The starting design is a 93-residue minibinder of three helices and an extended tail, set against Smu12A, a protein from Actinomycetota. Nothing here is measured in a laboratory; structures and outcomes alike are computed.

Target sequence: MRQHHSGQDRRGGWQQAQQPDAGDAADWFAGRLPEGWFAGDPSVTVDREEIVVIGRLPEPENPETAARASGRVARFREETRSERMHIADEAEARYGRKVAWGLAVGESERILFTHLAVPVMTRLKQPERQVLDTLVDAGVARSRSDALAWSVRLVGEHAEEWLAKLRDAMTAVDDLRAEGPQL

Starting binder sequence: QEELTEEELKKFYESVEKSLEKMSGLPAKEVIEALEKLEKEVEELKKKYGADENPSLKWVERKLKELKEEAKELEDEDDDEIVLAPLKWEWRN

Folding the sequences together gives this model.
Amino acid sequence: MRQHHSGQDRRGGWQQAQQPDAGDAADWFAGRLPEGWFAGDPSVTVDREEIVVIGRLPEPENPETAARASGRVARFREETRSERMHIADEAEARYGRKVAWGLAVGESERILFTHLAVPVMTRLKQPERQVLDTLVDAGVARSRSDALAWSVRLVGEHAEEWLAKLRDAMTAVDDLRAEGPQL
Amino acid sequence: QEELTEEELKKFYESVEKSLEKMSGLPAKEVIEALEKLEKEVEELKKKYGADENPSLKWVERKLKELKEEAKELEDEDDDEIVLAPLKWEWRN
């Protein structure tokens, strides 16, 4: 039997083997972004597919209406489009990821200019295919692919309670590790 | 040699999106063959425009290679059809 590192690497590490390291991305963007775009450093989040850069526009002198704020967002998006595309090309070359841009508005709201959806491949047995086909037949989704994405979003909406319980359990594990063994 | 414009790149992305949508429901072997065809199309585009180092084209190549490897991992299973989640590359804005 031939031993091939590339074969094992493709199976066991395929999510990571094809991606450049991006641990310094926040620092790179902090140095690369034109001064004056954002108040302070932007939030830079990296996953396997994307780098998401969320900045905050400088605050206006006076409180502004939602319509005026929306106009400022649209102006920023249009005026920076060419340079954002150049920066995104550089980041793509450096980190192998698409860049999504956005603005933080108010206390907790975010406006993303673009959304990246990447394909995910799987195999479904008949019961799962039947669920997707029912969603398509009912007009909820346009295709099996759309139905799959819709189903994942639905699961995500209902997973928060379980994730909170998981976080609590992880905290308990961390506390136990900090105490050490009692022999 | 012509320059690869934003409009040409957008058309290419839209073509790739449509091709990937058509792959949903196909056997893994047919998906692999279709992905190889798309890989050749990327190479032809790079050659036509002298764009071997274009980040967007390299990104597409990497994603196609990843999908092909994923499809090969599924090839050994009987008769089940491949399902792809939708691809959307909102044009760079």

The binder's tail runs alongside the target from His115 to Arg123, pairing with it through backbone hydrogen bonds. Its third helix lays Trp59 against target Lys98, Leu116 and Val118, and Leu67, Ala71 and Leu74 around target Met121. Each round mutates the baseline, the best binder so far.

Round 1 makes Val83Ile and Leu84Met in the tail, where the old side chains rest on target Leu124 and Met121, respectively. Predicted affinity improves, and the pair enters the baseline. Both positions keep their backbone hydrogen bonds, while Ile83 also reaches target Arg144 and Met84 adds target Pro119. Slightly longer nonpolar side chains probably cover this surface more fully.

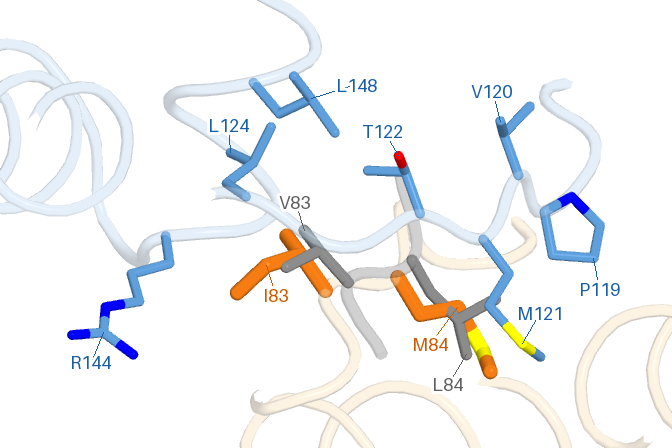
Val83Ile and Leu84Met near target Pro119, Met121, Leu124 and Arg144, with old side chains gray, new ones orange and target residues blue. Here and below, any dashes link polar atoms that lie close in one sampled model; only those that persist from model to model count as bonds in the text.

Round 2 tries Glu90Asp and Asn93Asp. Glu90 hydrogen-bonds to target His115, and the backbone of the terminal Asn93 to target Arg77 and Arg81. With both included, the binder is expected to track the baseline closely, so neither is kept. Asp90 pairs with the His115 backbone, and Asp93 forms salt bridges with target Arg77, Arg81 and Arg84. Ion pairs at a chain end may barely repay the cost of displacing water.

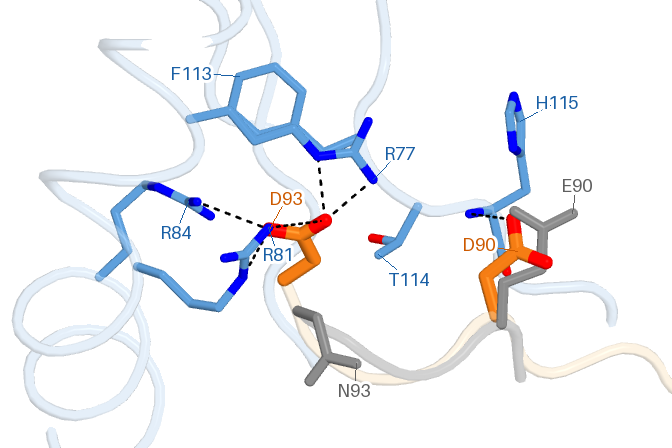
Asn93Asp and Glu90Asp with target Arg77, Arg81, Arg84 and His115.

Round 3 combines Trp59Gln, at the ring lying on target Lys98, Leu116 and Val118, with Lys72Ser, at a helix position without lasting target contact. This binder is predicted to stick far worse than the baseline and is dropped. It has no reliable modelled placement. Loss of the tryptophan is the likelier cause, since glutamine cannot supply a broad nonpolar face.

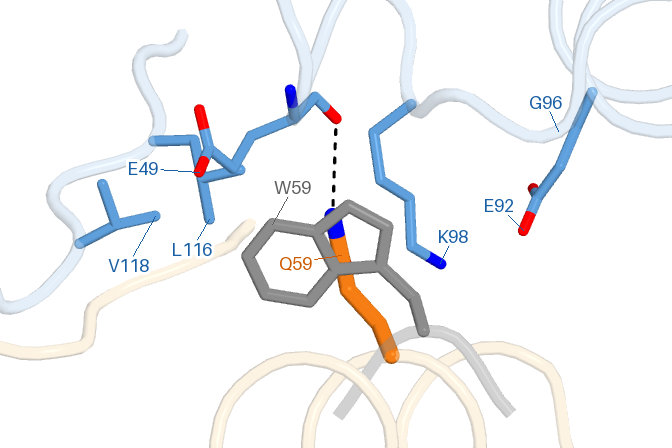
Trp59Gln with target Lys98, Leu116 and Val118.

Round 4 brings Val31Ile, Ala85Thr and Leu87Phe. Val31, in the second helix, only grazes target Met121; in the tail, Ala85 pairs with the backbone of target Val120 and Leu87 rests on target Pro119. Together the mutations strongly favor predicted binding, and all are carried forward. Ile31 now packs against Met121, Thr85 adds a hydrogen bond to the Val120 backbone and touches target Leu148, and Phe87 stays on Pro119. Aromatic rings stack well on proline, but any of the three could account for the gain.

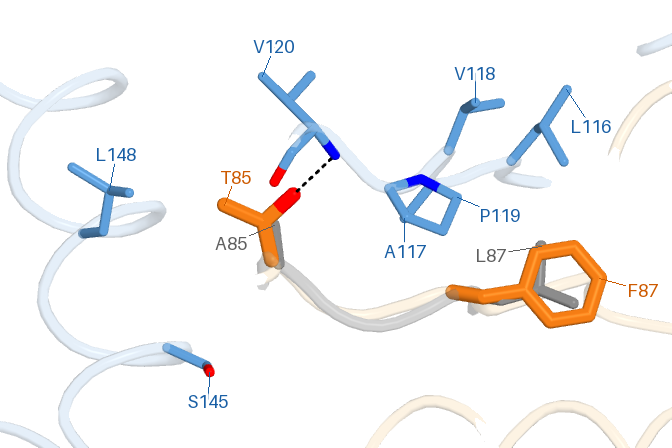
Ala85Thr and Leu87Phe with target Pro119, Val120 and Leu148.

Round 5 changes the third helix with Pro55His, Lys63Leu and Leu74Val. Pro55 sits on target Glu92 and Ala93, Lys63 forms a salt bridge with target Glu49, and Leu74 touches target Met121. The set is a neutral change for predicted binding, and the baseline stands. His55 gains a hydrogen bond to Glu92, while the salt bridge and position 74's packing disappear. Either these contacts matter little or the changes cancel.

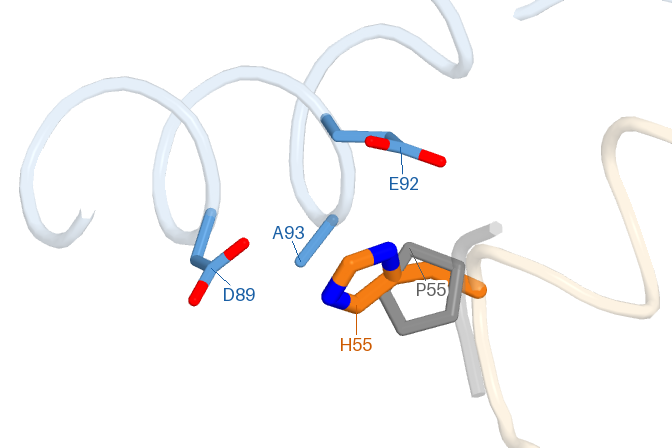
Pro55His with target Asp89, Glu92 and Ala93.

Round 6 tests Pro86Leu and Asn93Ile. Pro86 lies against target Ser145, and Asn93 hydrogen-bonds to target Thr114 and, through its backbone, to three target arginines. Predicted affinity is badly compromised, and the pair is discarded. Leu86 hardly meets the target, and Ile93 loses its bonds to Thr114 and Arg84. The proline may hold the tail in shape, and the arginine-rich patch may prefer a polar neighbor.

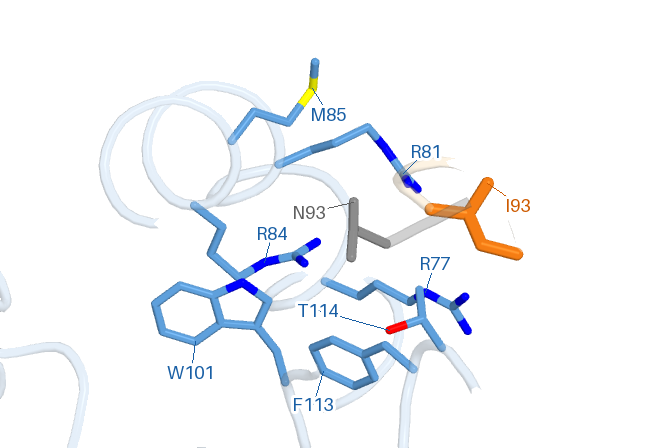
Asn93Ile with target Arg77, Arg81, Arg84 and Thr114.

Round 7 makes Asp76Thr, in a loop that forms a salt bridge with target Arg123, and Glu90Tyr, in the strand bonded to target His115. With these, the binder should match the baseline in predicted binding, and they are not retained. Thr76 scarcely reaches Arg123, and Tyr90 trades hydrogen bonds for packing on target Thr114 and His115. Both positions appear tolerant.

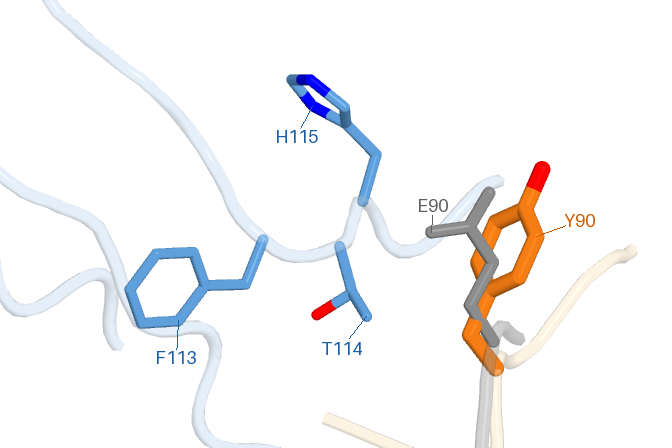
Glu90Tyr with target Phe113, Thr114 and His115.

Round 8 pairs Pro55Leu, over target Glu92 and Ala93, with Thr85Ser, at the residue touching target Val120 and Leu148. The resulting binder is predicted to hold less well, so the baseline remains. Ser85 keeps its hydrogen bonds but, lacking a methyl group, loses Leu148. Leu55 adds contact with target Asp89, while binder Trp59 loses target Glu49. Poorer tail packing or a shifted helix could be responsible.

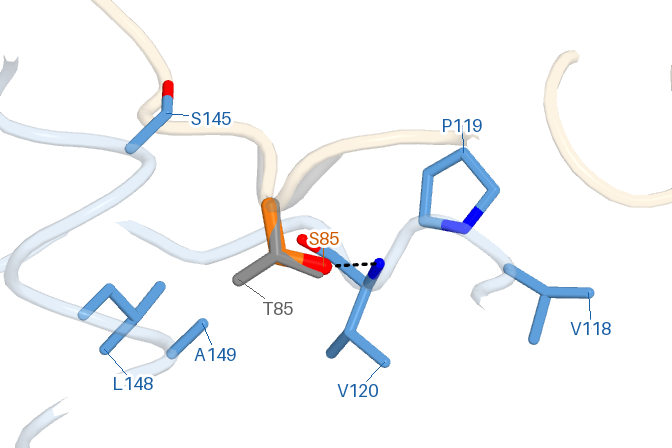
Thr85Ser with target Val120, Ser145 and Leu148.

Round 9 introduces Arg62Ser and Leu74Asp in the third helix. Arg62 touches target Gln19 and bonds to the backbone of target Gly96; Leu74 lies on target Met121. The pair disfavors binding in the prediction and is set aside. Ser62 loses the bond, and Asp74 exchanges Met121 for a salt bridge with target Arg123. Valine also gave up that packing, without a net penalty, so the cost more likely comes from a charge beside the nonpolar patch or from losing Arg62.

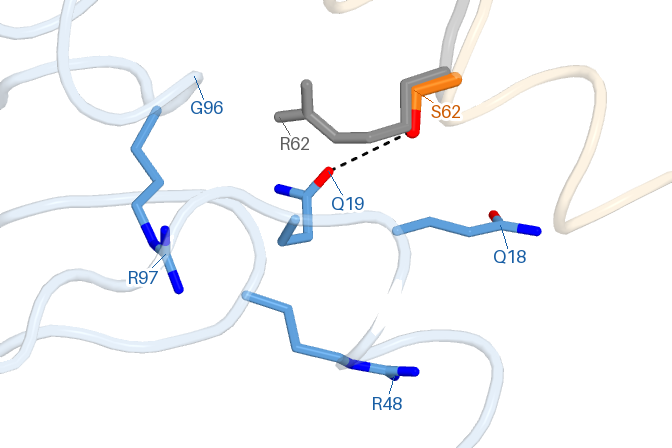
Arg62Ser with target Gln19, Gly96 and Arg97.

Round 10 applies Tyr13Arg, Glu90Leu and Arg92Tyr. Tyr13, in the first helix, packs on and hydrogen-bonds to target Lys98; Glu90 bonds to target His115; Arg92 lies near the like charge of target Arg81. They are a large setback for predicted binding and are not kept. Arg13 has no steady partner, Leu90 swaps hydrogen bonds for wider packing, and Tyr92 makes little contact. Since position 90 tolerated tyrosine, suspicion falls more on replacing the ring beside Lys98 with a positive charge.

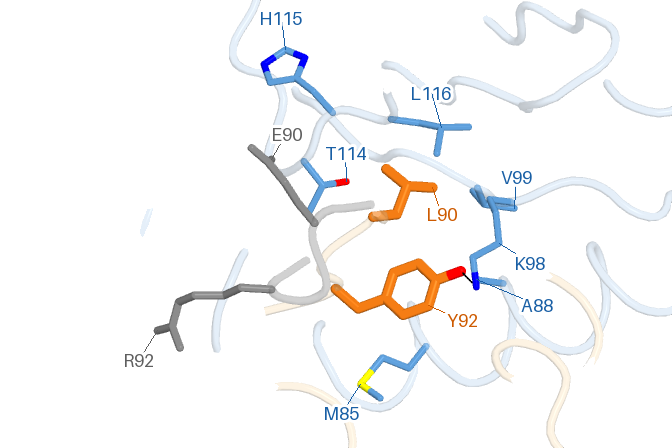
Glu90Leu and Arg92Tyr with target Lys98, Thr114, His115 and Leu116.

Round 11 makes Glu21Gln, at a helix position with no stable target contact, and Asp80Glu, in the loop against target Arg123. Predicted affinity is essentially unaltered, as is the baseline. Gln21 still has no partner, and Glu80 repeats the aspartate's contacts, consistent with a backbone hydrogen bond that is indifferent to side-chain length.

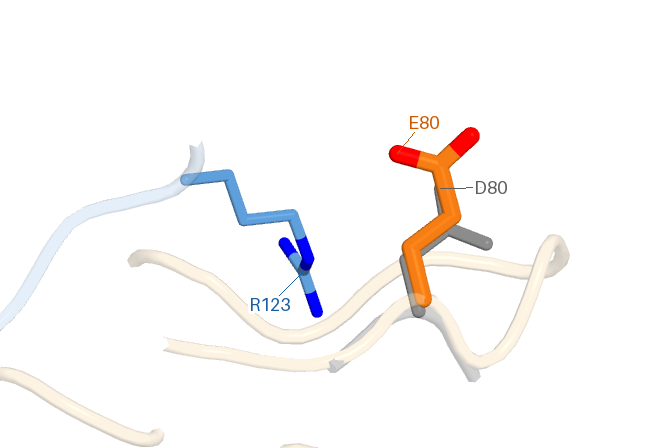
Asp80Glu with target Arg123.

Round 12 tries Met84Pro and Pro86Ile. Met84 covers target Pro119 and Met121, and both old residues meet target Ser145. With these mutations, the binder is expected to fall far short of the baseline, and they are dropped. No dependable complex emerges. Proline at 84 removes a backbone NH and restricts the chain, while isoleucine at 86 removes a restraint; either could upset the tail's pairing.

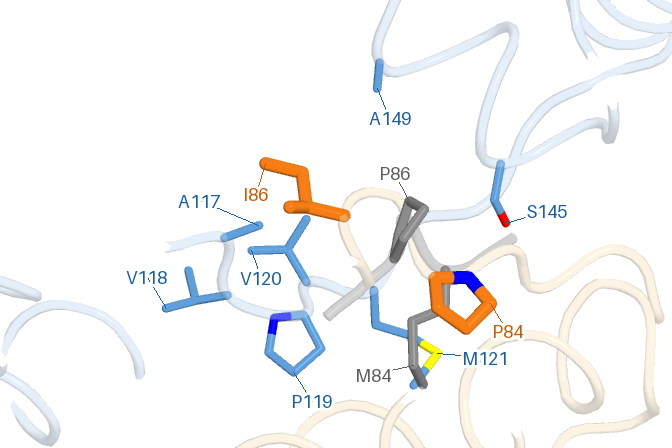
Met84Pro and Pro86Ile with target Pro119, Met121 and Ser145.

Round 13 makes Met84Trp, at the same Pro119 and Met121 site on the target, and Lys88Trp, where the binder's strand pairs with target Ala117. This variant is predicted to stick far more poorly and is not adopted. Its position on the target is too uncertain to read contacts from. One or both bulky rings may crowd the paired backbones.

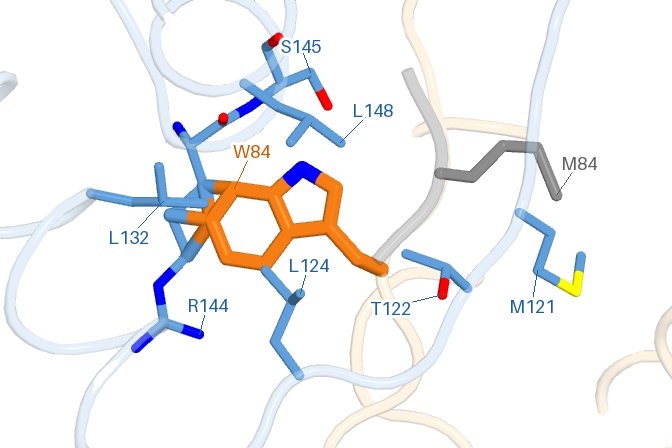
Met84Trp with target Met121, Arg144, Ser145 and Leu148.

Round 14 combines Ile31Lys, Pro55Ile and Glu81His. Ile31 touches target Met121, Pro55 rests on target Glu92 and Ala93, and Glu81 forms a salt bridge with target Arg144. The combination strongly disfavors predicted binding, and the baseline holds. Lys31 and Ile55 keep the same partners, but His81 leaves Arg144 for target Arg129. Plausible costs are the lost bridge, a charge against methionine, and a β-branched residue ill suited to a helix.

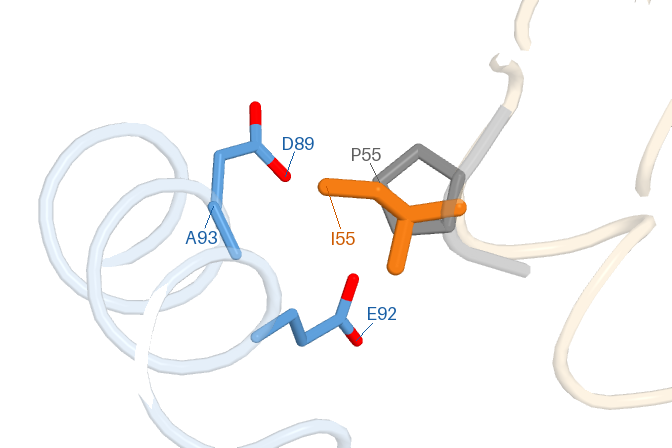
Pro55Ile with target Asp89, Glu92 and Ala93.

Round 15 joins Ser24Asp, in a loop hydrogen-bonded to target Ser145, with Glu90Asp, beside target His115. The pair is an improvement for predicted binding and joins the baseline. Asp24 keeps the bond, perhaps as a stronger acceptor, and Asp90 retains backbone pairing but loses its other hydrogen bonds. Binder Ile83 gains Ser145, while Thr85 loses target Leu148. Glu90Asp was part of a neutral pair earlier, which hints at Asp24 without isolating it.

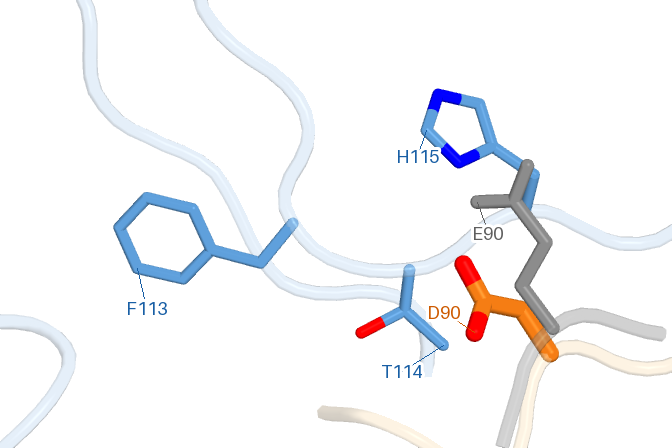
Glu90Asp with target Phe113, Thr114 and His115.

Round 16 tests Ala71Leu, Phe87Met and Arg92Pro. Ala71 touches target Met121, Phe87 lies on target Pro119, and the Arg92 backbone bonds to target Arg81. Predicted affinity is compromised, so none is kept. Leu71 and Met87 hold the same partners, but Pro92 loses the bond and binder Ile31 slips off Met121. Crowding by leucine or loss of the aromatic ring may also contribute.

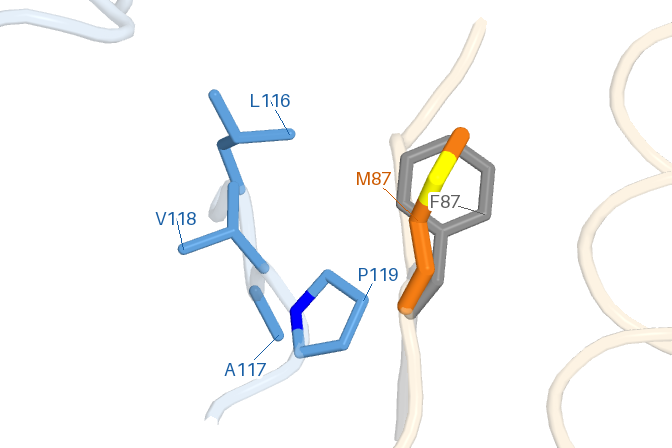
Phe87Met with target Val118 and Pro119.

Round 17 makes Glu70Asp and Leu74Lys, both on target Met121, and Phe87Pro, on target Pro119. With these included, the binder is expected to underperform the baseline by a wide margin, and they are left out. All three keep their partners, so those contacts do not explain the drop. Lys74 brings positive charge near target Arg123, and Pro87 may distort the tail.

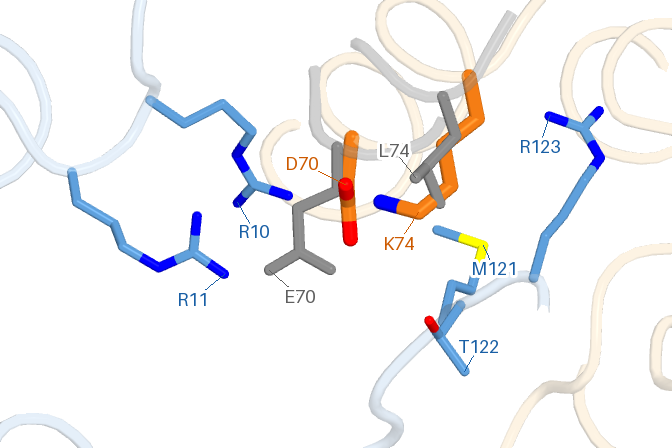
Leu74Lys and Glu70Asp with target Met121, Thr122 and Arg123.

The best design overall is the baseline from round 15, carrying Ser24Asp, Val31Ile, Val83Ile, Leu84Met, Ala85Thr, Leu87Phe and Glu90Asp. Its interface is modelled with confidence, and it is predicted to bind far better than the start.

Final binder sequence: QEELTEEELKKFYESVEKSLEKMDGLPAKEIIEALEKLEKEVEELKKKYGADENPSLKWVERKLKELKEEAKELEDEDDDEIIMTPFKWDWRN

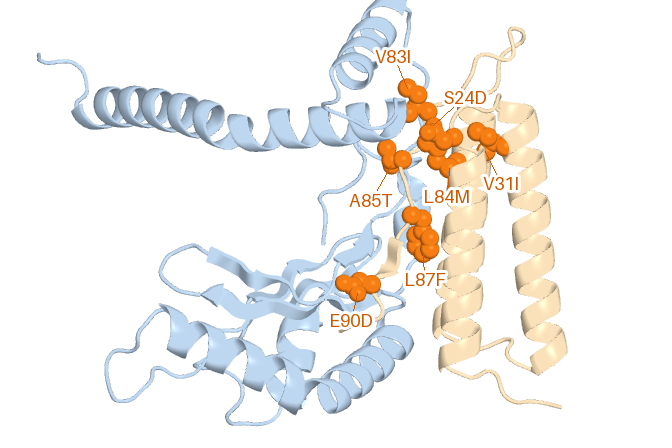
The final complex, with the target pale blue, the binder pale orange and side chains that differ from the start as orange spheres.

Every round changes several residues, so the preferences at single positions are inferences. The predictions favor a tail that pairs with the target backbone at His115, Ala117, Val120 and Thr122, with medium-sized nonpolar side chains at binder positions 83 and 84, threonine at 85, proline at 86 and an aromatic ring at 87 over target Pro119. They favor surrounding target Met121 with nonpolar residues such as binder Ile31, Ala71 and Leu74, and keeping binder Tyr13 and Trp59 against target Lys98. Acidic residues at binder positions 24 and 81 appear to suit target Ser145 and Arg144, whereas positions 76, 80 and 90 allow some variety.

The predictions argue against new prolines or tryptophans in the paired tail, charges at binder positions 31 and 74, and removal of the rings beside target Lys98. Extra salt bridges at the edge of the interface bring no evident predicted gain.